# Mutating a nanobody against a DUF1828 domain-containing protein

The target, a DUF1828 domain-containing protein or one domain of it: MKKDEIELLGQAIGNYVAKSTKTIWVDKKTMQIATMMIDAYGDTVYVWVEEDGDHCRVSDGGRILFKLDPNEEDHELNETAEEIAVGSGYEFDEDHFEIYVDVDQQNLAQAVMKLAQLQVAISYLG

The starting nanobody, 126 residues long: QVQLVESGGGPVEAGGSLRLSCAASGRTDMIGTLAWFRQAPGKEREFLSVLSWWNGRTSIADSVKGRFTMSRDPAKITVYLQMNGLKPEDTAVYYCAAGWNPYVSSSSSPDSYNDWGQGTQVTVSS

Modelled complex:
Amino acid sequence: MKKDEIELLGQAIGNYVAKSTKTIWVDKKTMQIATMMIDAYGDTVYVWVEEDGDHCRVSDGGRILFKLDPNEEDHELNETAEEIAVGSGYEFDEDHFEIYVDVDQQNLAQAVMKLAQLQVAISYLG
Amino acid sequence: QVQLVESGGGPVEAGGSLRLSCAASGRTDMIGTLAWFRQAPGKEREFLSVLSWWNGRTSIADSVKGRFTMSRDPAKITVYLQMNGLKPEDTAVYYCAAGWNPYVSSSSSPDSYNDWGQGTQVTVSS
Repeated sequence: MKKDEIELLGQAIGNYVAKSTKTIWVDKKTMQIATMMIDAYGDTVYVWVEEDGDHCRVSDGGRILFKLDPNEEDHELNETAEEIAVGSGYEFDEDHFEIYVDVDQQNLAQAVMKLAQLQVAISYLG
Repeated sequence: QVQLVESGGGPVEAGGSLRLSCAASGRTDMIGTLAWFRQAPGKEREFLSVLSWWNGRTSIADSVKGRFTMSRDPAKITVYLQMNGLKPEDTAVYYCAAGWNPYVSSSSSPDSYNDWGQGTQVTVSS
């Protein structure tokens, strides 16, 4: 395979990811991002971004742990999910079981995709 | 999309209590928030309270704070409005609404909600 053919495949993969990502405003300051990621339930992985000036909060809204443990009964599951999130550089809200990070605009796309990956990983704990 | 059915309304004497229920069905995987509104005859629709479905955070309008509380039951996919110390001025049709935004801080406008129930009548006699 020639070098320029490999580079075209890389671009095609990137274009596929772009086409598979959908973004909408769900409120004045909040975007919902439907990622190309699928969790252990076979469901689309979503990420929410709330703008606050030059900073954005990137969050799962508490969705993935709600799907796994809606009654908040499994302390070991929640501790493991927290360890995974914190180990990846994310914050974990222990009262609301929400995974989030606050980033600037330069790091927004990376934070969205990494949080989507975290949700996939956590979804398999169940 | 999301079907919402309110129940628990009816006649009640001043000073009494009622608990309204809103049961959700259909695409409930897309619910980020559930809210209560009311509309008295000849008046605009009034925001009462909102709950973030996955993380459980709530916000209550100042006009009813201390008398009304909102809660959820994840197993029944249902939210409740507990109304205490009812007054004739609370007479209205009470509506449940569902929106995609999981953040309560930006969800007090009717425009933040995609799906609405048909309402339940509350009538407070003197």

The site spanned target strands carrying D27, W48, E50, D93 and E98, loops carrying G61, E72 and H96, and the helical residues R63 and F66. It thus mixed aromatic surfaces with acidic groups, and the nanobody met it mainly through CDR2 and CDR3.

Numbering runs sequentially along each chain and follows no antibody scheme. All structures and binding outcomes here were computed, and none was measured experimentally.

## Trial 1: W54I

W54 in CDR2 lay against target W48, G61, G62, R63 and F66. Changing it to isoleucine brought a large predicted loss relative to the starting design. The variant could not be placed reliably, probably because a small branched side chain cannot cover the surface that the indole did.

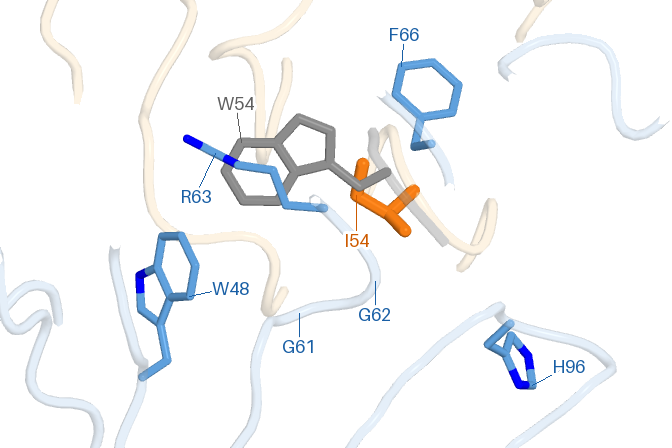
W54I, with the old side chain in gray, the new one in orange, and target W48, G61, G62, R63 and F66 in blue. Dashes in these pictures mark polar contacts in a single prediction; only those that persist from model to model count as bonds in the text.

## Trial 2: R57D

R57 in CDR2 formed salt bridges with target D93 and E98 and leaned on H96. Aspartate left predicted binding about the same and was not kept. D57 hydrogen-bonded to target H96, and binder Y103 gained a hydrogen bond to target E98 while leaving T30. These gains may have offset losing the salt bridges and the bond from binder N55 to target G61.

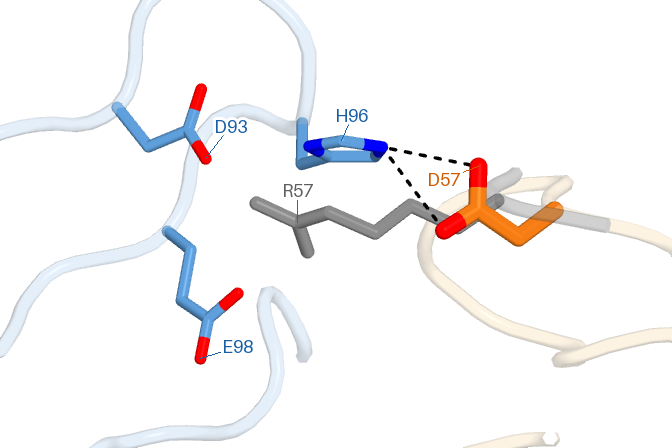
R57D beside target D93, H96 and E98.

## Trial 3: P102K

P102 in CDR3, which rested on target W48 and G61, became lysine. The variant was predicted to bind far worse, and its position was uncertain. A long, charged side chain probably fits poorly where a compact ring had sat.

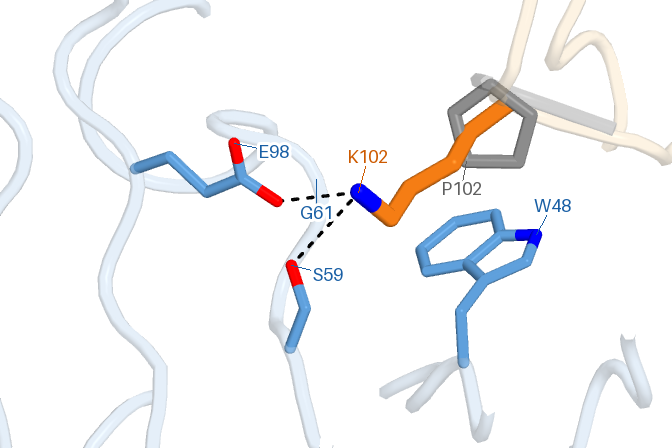
P102K with target W48, S59, G61 and E98.

## Trial 4: S106N

Asparagine replaced S106, a CDR3 residue hydrogen-bonded to target D27. Predicted binding was essentially unchanged, so the starting design remained the current lead. N106 only grazed target D27 and K29, suggesting that the serine's bond contributed little.

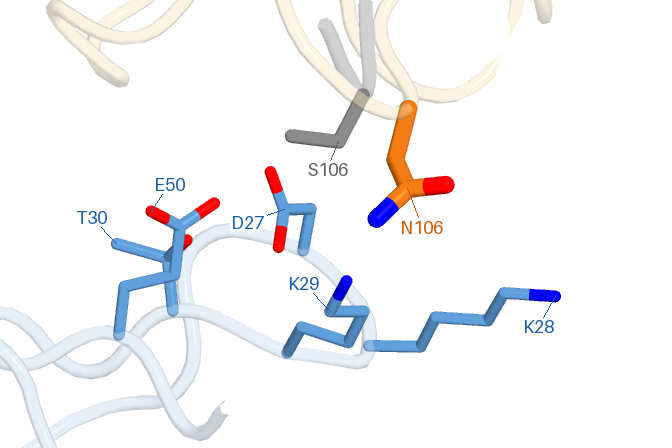
S106N near target D27, K29, T30 and E50.

## Trial 5: N55S

N55 in CDR2 hydrogen-bonded to the backbone of target G61 and touched H96. With serine there, the nanobody was predicted to bind better and became the current lead. S55 hardly reached either partner, but in CDR3, N101 settled against target D27 and S112 gained a hydrogen bond to it. The smaller residue may have let the nanobody seat itself differently.

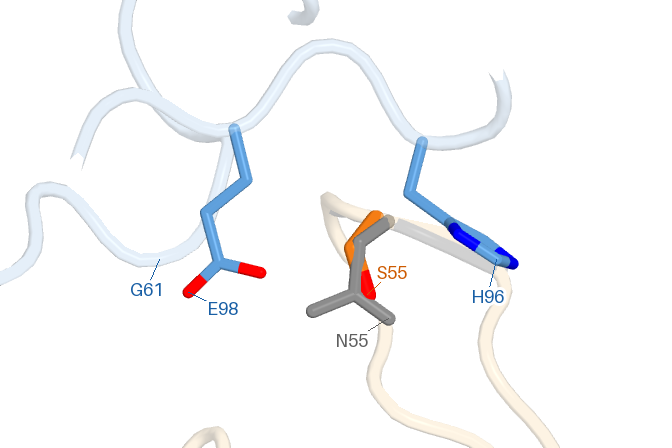
N55S with target G61, H96 and E98.

## Trial 6: S112G

Glycine removed the hydroxyl through which binder S112 now bonded to target D27. The result was a predicted loss, and serine stayed. G112 made no lasting contact, and binder N101 lost its packing against D27, so the serine plausibly helped hold CDR3 to that strand.

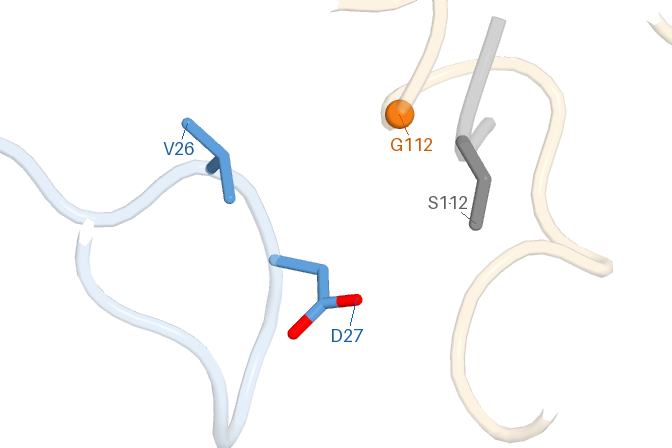
S112G near target V26 and D27.

## Trial 7: Y103N

Y103 in CDR3 lay against target T30, W48 and S59 and hydrogen-bonded to S59. Asparagine gave a predicted gain and joined N55S in the current lead. N103 hydrogen-bonded to target E50, while binder S106 lost its bond to target D27. A small amide may suit this acidic edge better than a bulky ring.

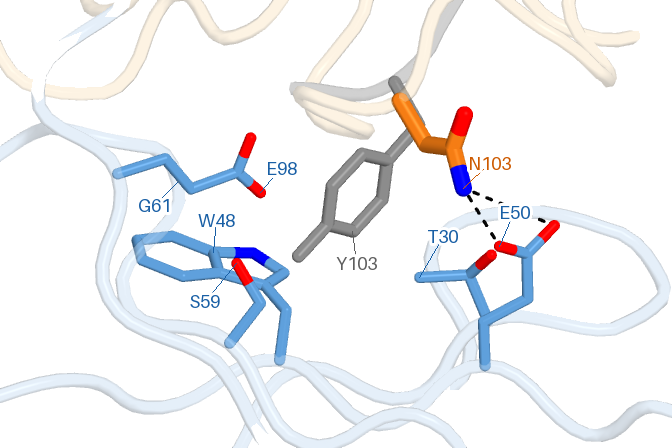
Y103N among target T30, W48, E50 and S59.

## Trial 8: R57E and S106D

Binder R57, paired with target D93 and E98, became glutamate, while binder S106, just brushing target D27, T30 and E50, became aspartate. The double mutant was predicted to bind far worse and had no dependable placement. Repulsion from the acidic target is a reasonable explanation, but neither mutation was isolated, and R57D had been tolerated earlier.

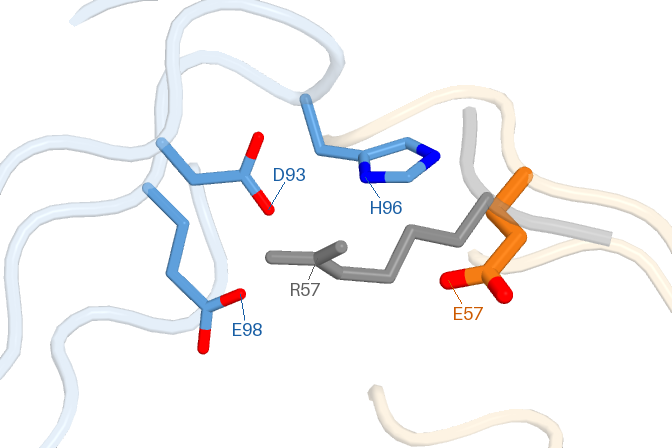
R57E beside target D93, H96 and E98.

## Trial 9: N101L

N101 in CDR3 nestled against target V26, D27 and T30, hydrogen-bonding to D27. Leucine caused a large predicted loss, leaving no trustworthy complex. It is similar in size but cannot make that bond, which suggests that the amide's polarity mattered.

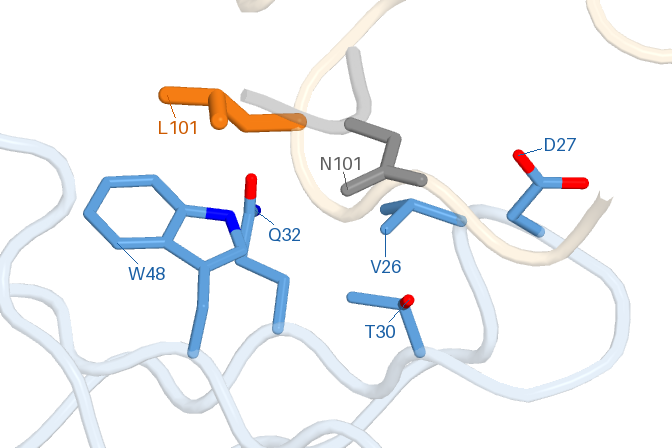
N101L, overlaid on the earlier design's pose, with target V26, D27 and T30.

## Trial 10: R57P

Binder R57, still engaging target D93, H96 and E98, was changed to proline. The variant was predicted to bind far worse, with no clear binding mode. Since aspartate had given up the salt bridges at little cost, proline's constraint on the backbone is a likelier cause than lost charge alone.

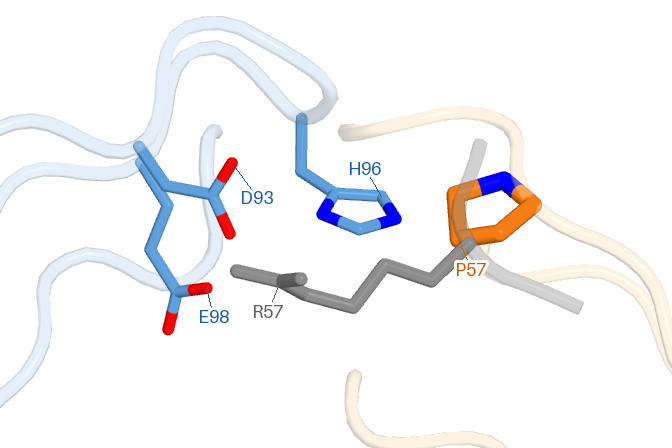
R57P with target D93, H96 and E98.

## Trial 11: P102W

Tryptophan replaced binder P102, which sat against target W48 and G61. A large predicted loss followed, and the nanobody's position became uncertain. Taken with P102K, this suggests that there is little room here, that the loop needs proline's rigidity, or both.

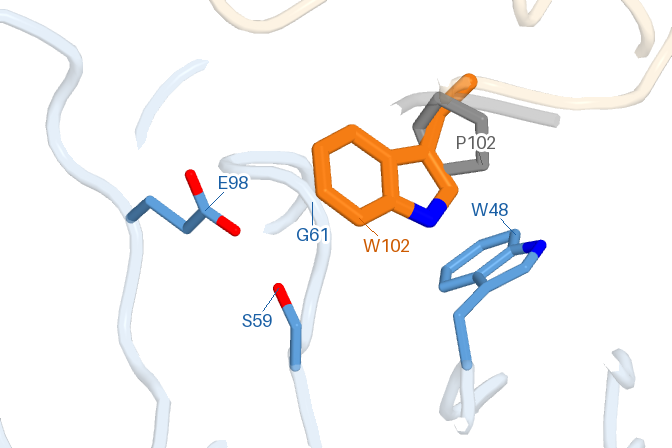
P102W near target W48, S59, G61 and E98.

## Trial 12: N101V and S106D

Valine replaced binder N101, hydrogen-bonded to target D27, and aspartate replaced binder S106, which skimmed target D27, T30 and E50. Together they were predicted to bind far worse, without yielding a reliable complex. The missing amide or the new charge near target acids could each be responsible.

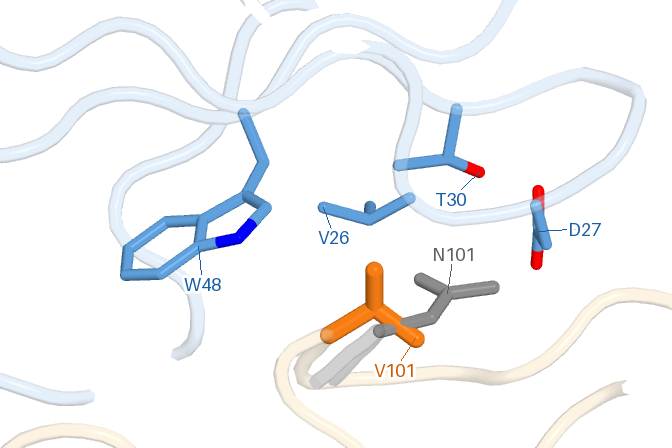
N101V with target V26, D27, T30 and W48.

## Trial 13: W54I and S105Y

Binder W54, spanning target W48, G61, G62, R63 and F66, again became isoleucine, while S105 in CDR3, lightly touching target E50, became tyrosine. The predicted loss was large, and no convincing arrangement emerged. W54I alone had done the same in the starting design, so it probably sufficed, and the tyrosine's own effect is unknown.

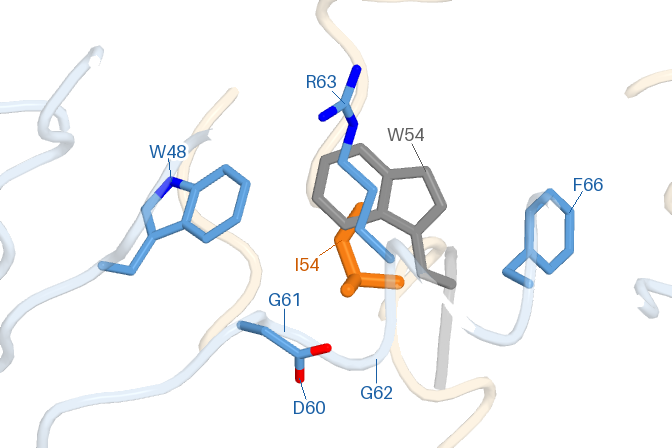
W54I, overlaid on the earlier design's pose, with target W48, G61, G62, R63 and F66.

## Trial 14: G56K and W100M

G56 in CDR2, scarcely touching target H96, became lysine, and W100 in CDR3, lying on target I24 and V26, became methionine. The pair was predicted to bind better, and both entered the current lead. K56 formed a salt bridge with target E72, while M100 kept the contact with V26 and gave up I24. The new charge pair is an attractive explanation, but neither mutation was tested alone.

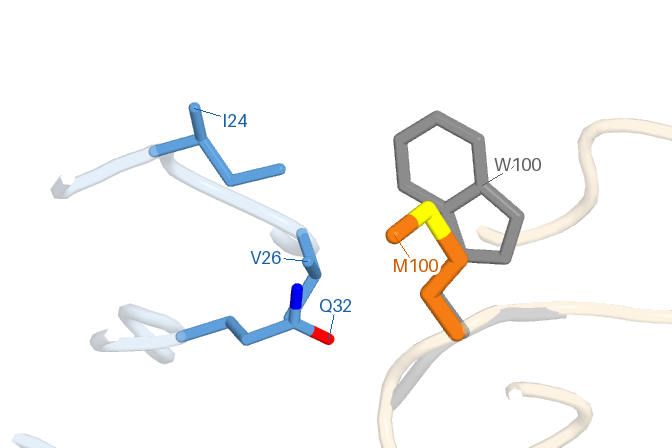
W100M beside target I24, V26 and Q32.

## Trial 15: S52N and S55A

In CDR2, S52 grazed target G61 and S55 now rested on target H96. Changing them to asparagine and alanine, respectively, produced a large predicted loss, and both serines stayed. N52 hydrogen-bonded to the G61 backbone, A55 still touched H96, and binder N101 gained contact with target V26. However, binder M30 left target W48, and binder S112 lost its bond to target D27. A shift across the interface may be responsible, though the local contacts do not explain so large an effect.

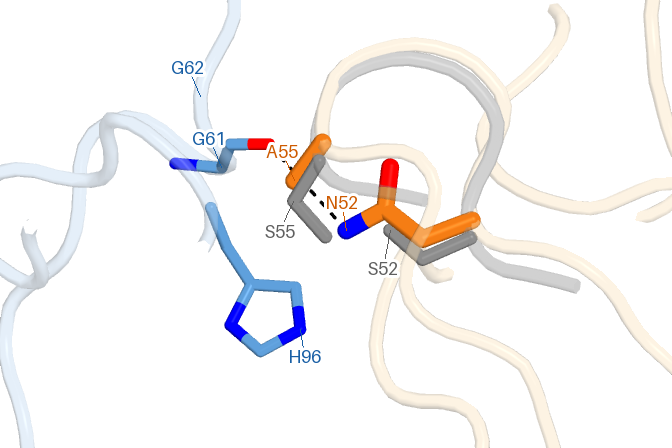
S52N and S55A with target G61, G62 and H96.

## Trial 16: W53V and R57N

W53 in CDR2, lying against target F66, became valine, and binder R57, bonded to target D93, H96 and E98, became asparagine. This variant was predicted to bind far worse than the current lead. V53 hardly reached F66, and N57 retained only its packing against H96. Binder K56 picked up target F66 and the P70 backbone, but framework R72 lost its salt bridge to target E72 and framework P74 left F66. Given the tolerance of R57D, poorer coverage of F66 is a plausible cause, although the two mutations cannot be separated.

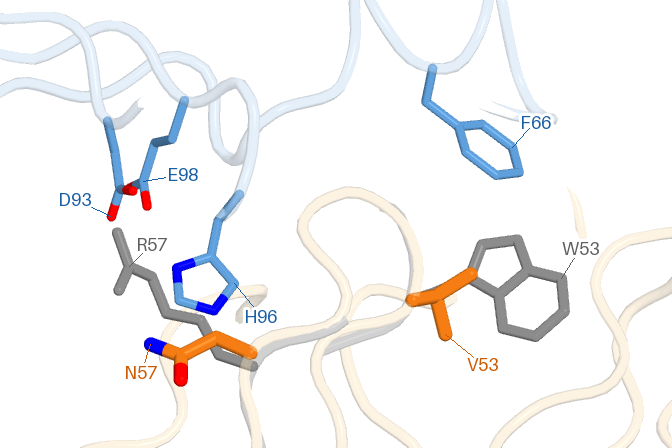
W53V and R57N with target F66, D93, H96 and E98.

## The final design and what the target wants

The best design came from trial 14 and carried N55S, G56K, W100M and Y103N. It was predicted to bind far better than the start, with a confidently modelled interface.

Its sequence: QVQLVESGGGPVEAGGSLRLSCAASGRTDMIGTLAWFRQAPGKEREFLSVLSWWSKRTSIADSVKGRFTMSRDPAKITVYLQMNGLKPEDTAVYYCAAGMNPNVSSSSSPDSYNDWGQGTQVTVSS

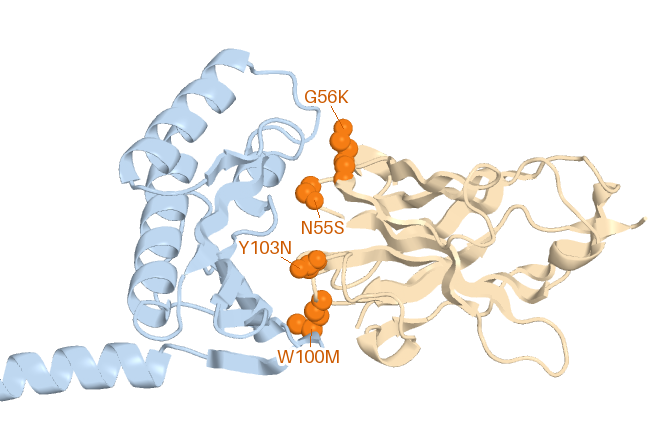
The whole final complex, with the target in pale blue, the nanobody in pale orange, and side chains that differ from the start as orange spheres.

The predictions favored keeping a large aromatic at binder position 54, across target W48, G61 to R63 and F66, and a compact proline at 102, against target W48 and G61. Binder W53 also covered F66, though it was never changed alone.

Around this core, they favored small, neutral hydrogen-bonding side chains facing the acids: binder N101 and S112 toward target D27, and binder N103 toward target E50. In CDR2, serine was preferred to asparagine at 55. Lysine at 56, reaching target E72, was favored jointly with methionine at 100 in CDR3. Binder R57 complemented target D93 and E98, although its charge was dispensable in the starting design.

The predictions argued against shrinking binder W54, enlarging P102, making N101 hydrophobic, removing the S112 hydroxyl or placing proline at 57. They also disfavored R57E with S106D, S52N with S55A, and W53V with R57N, each judged only as a pair.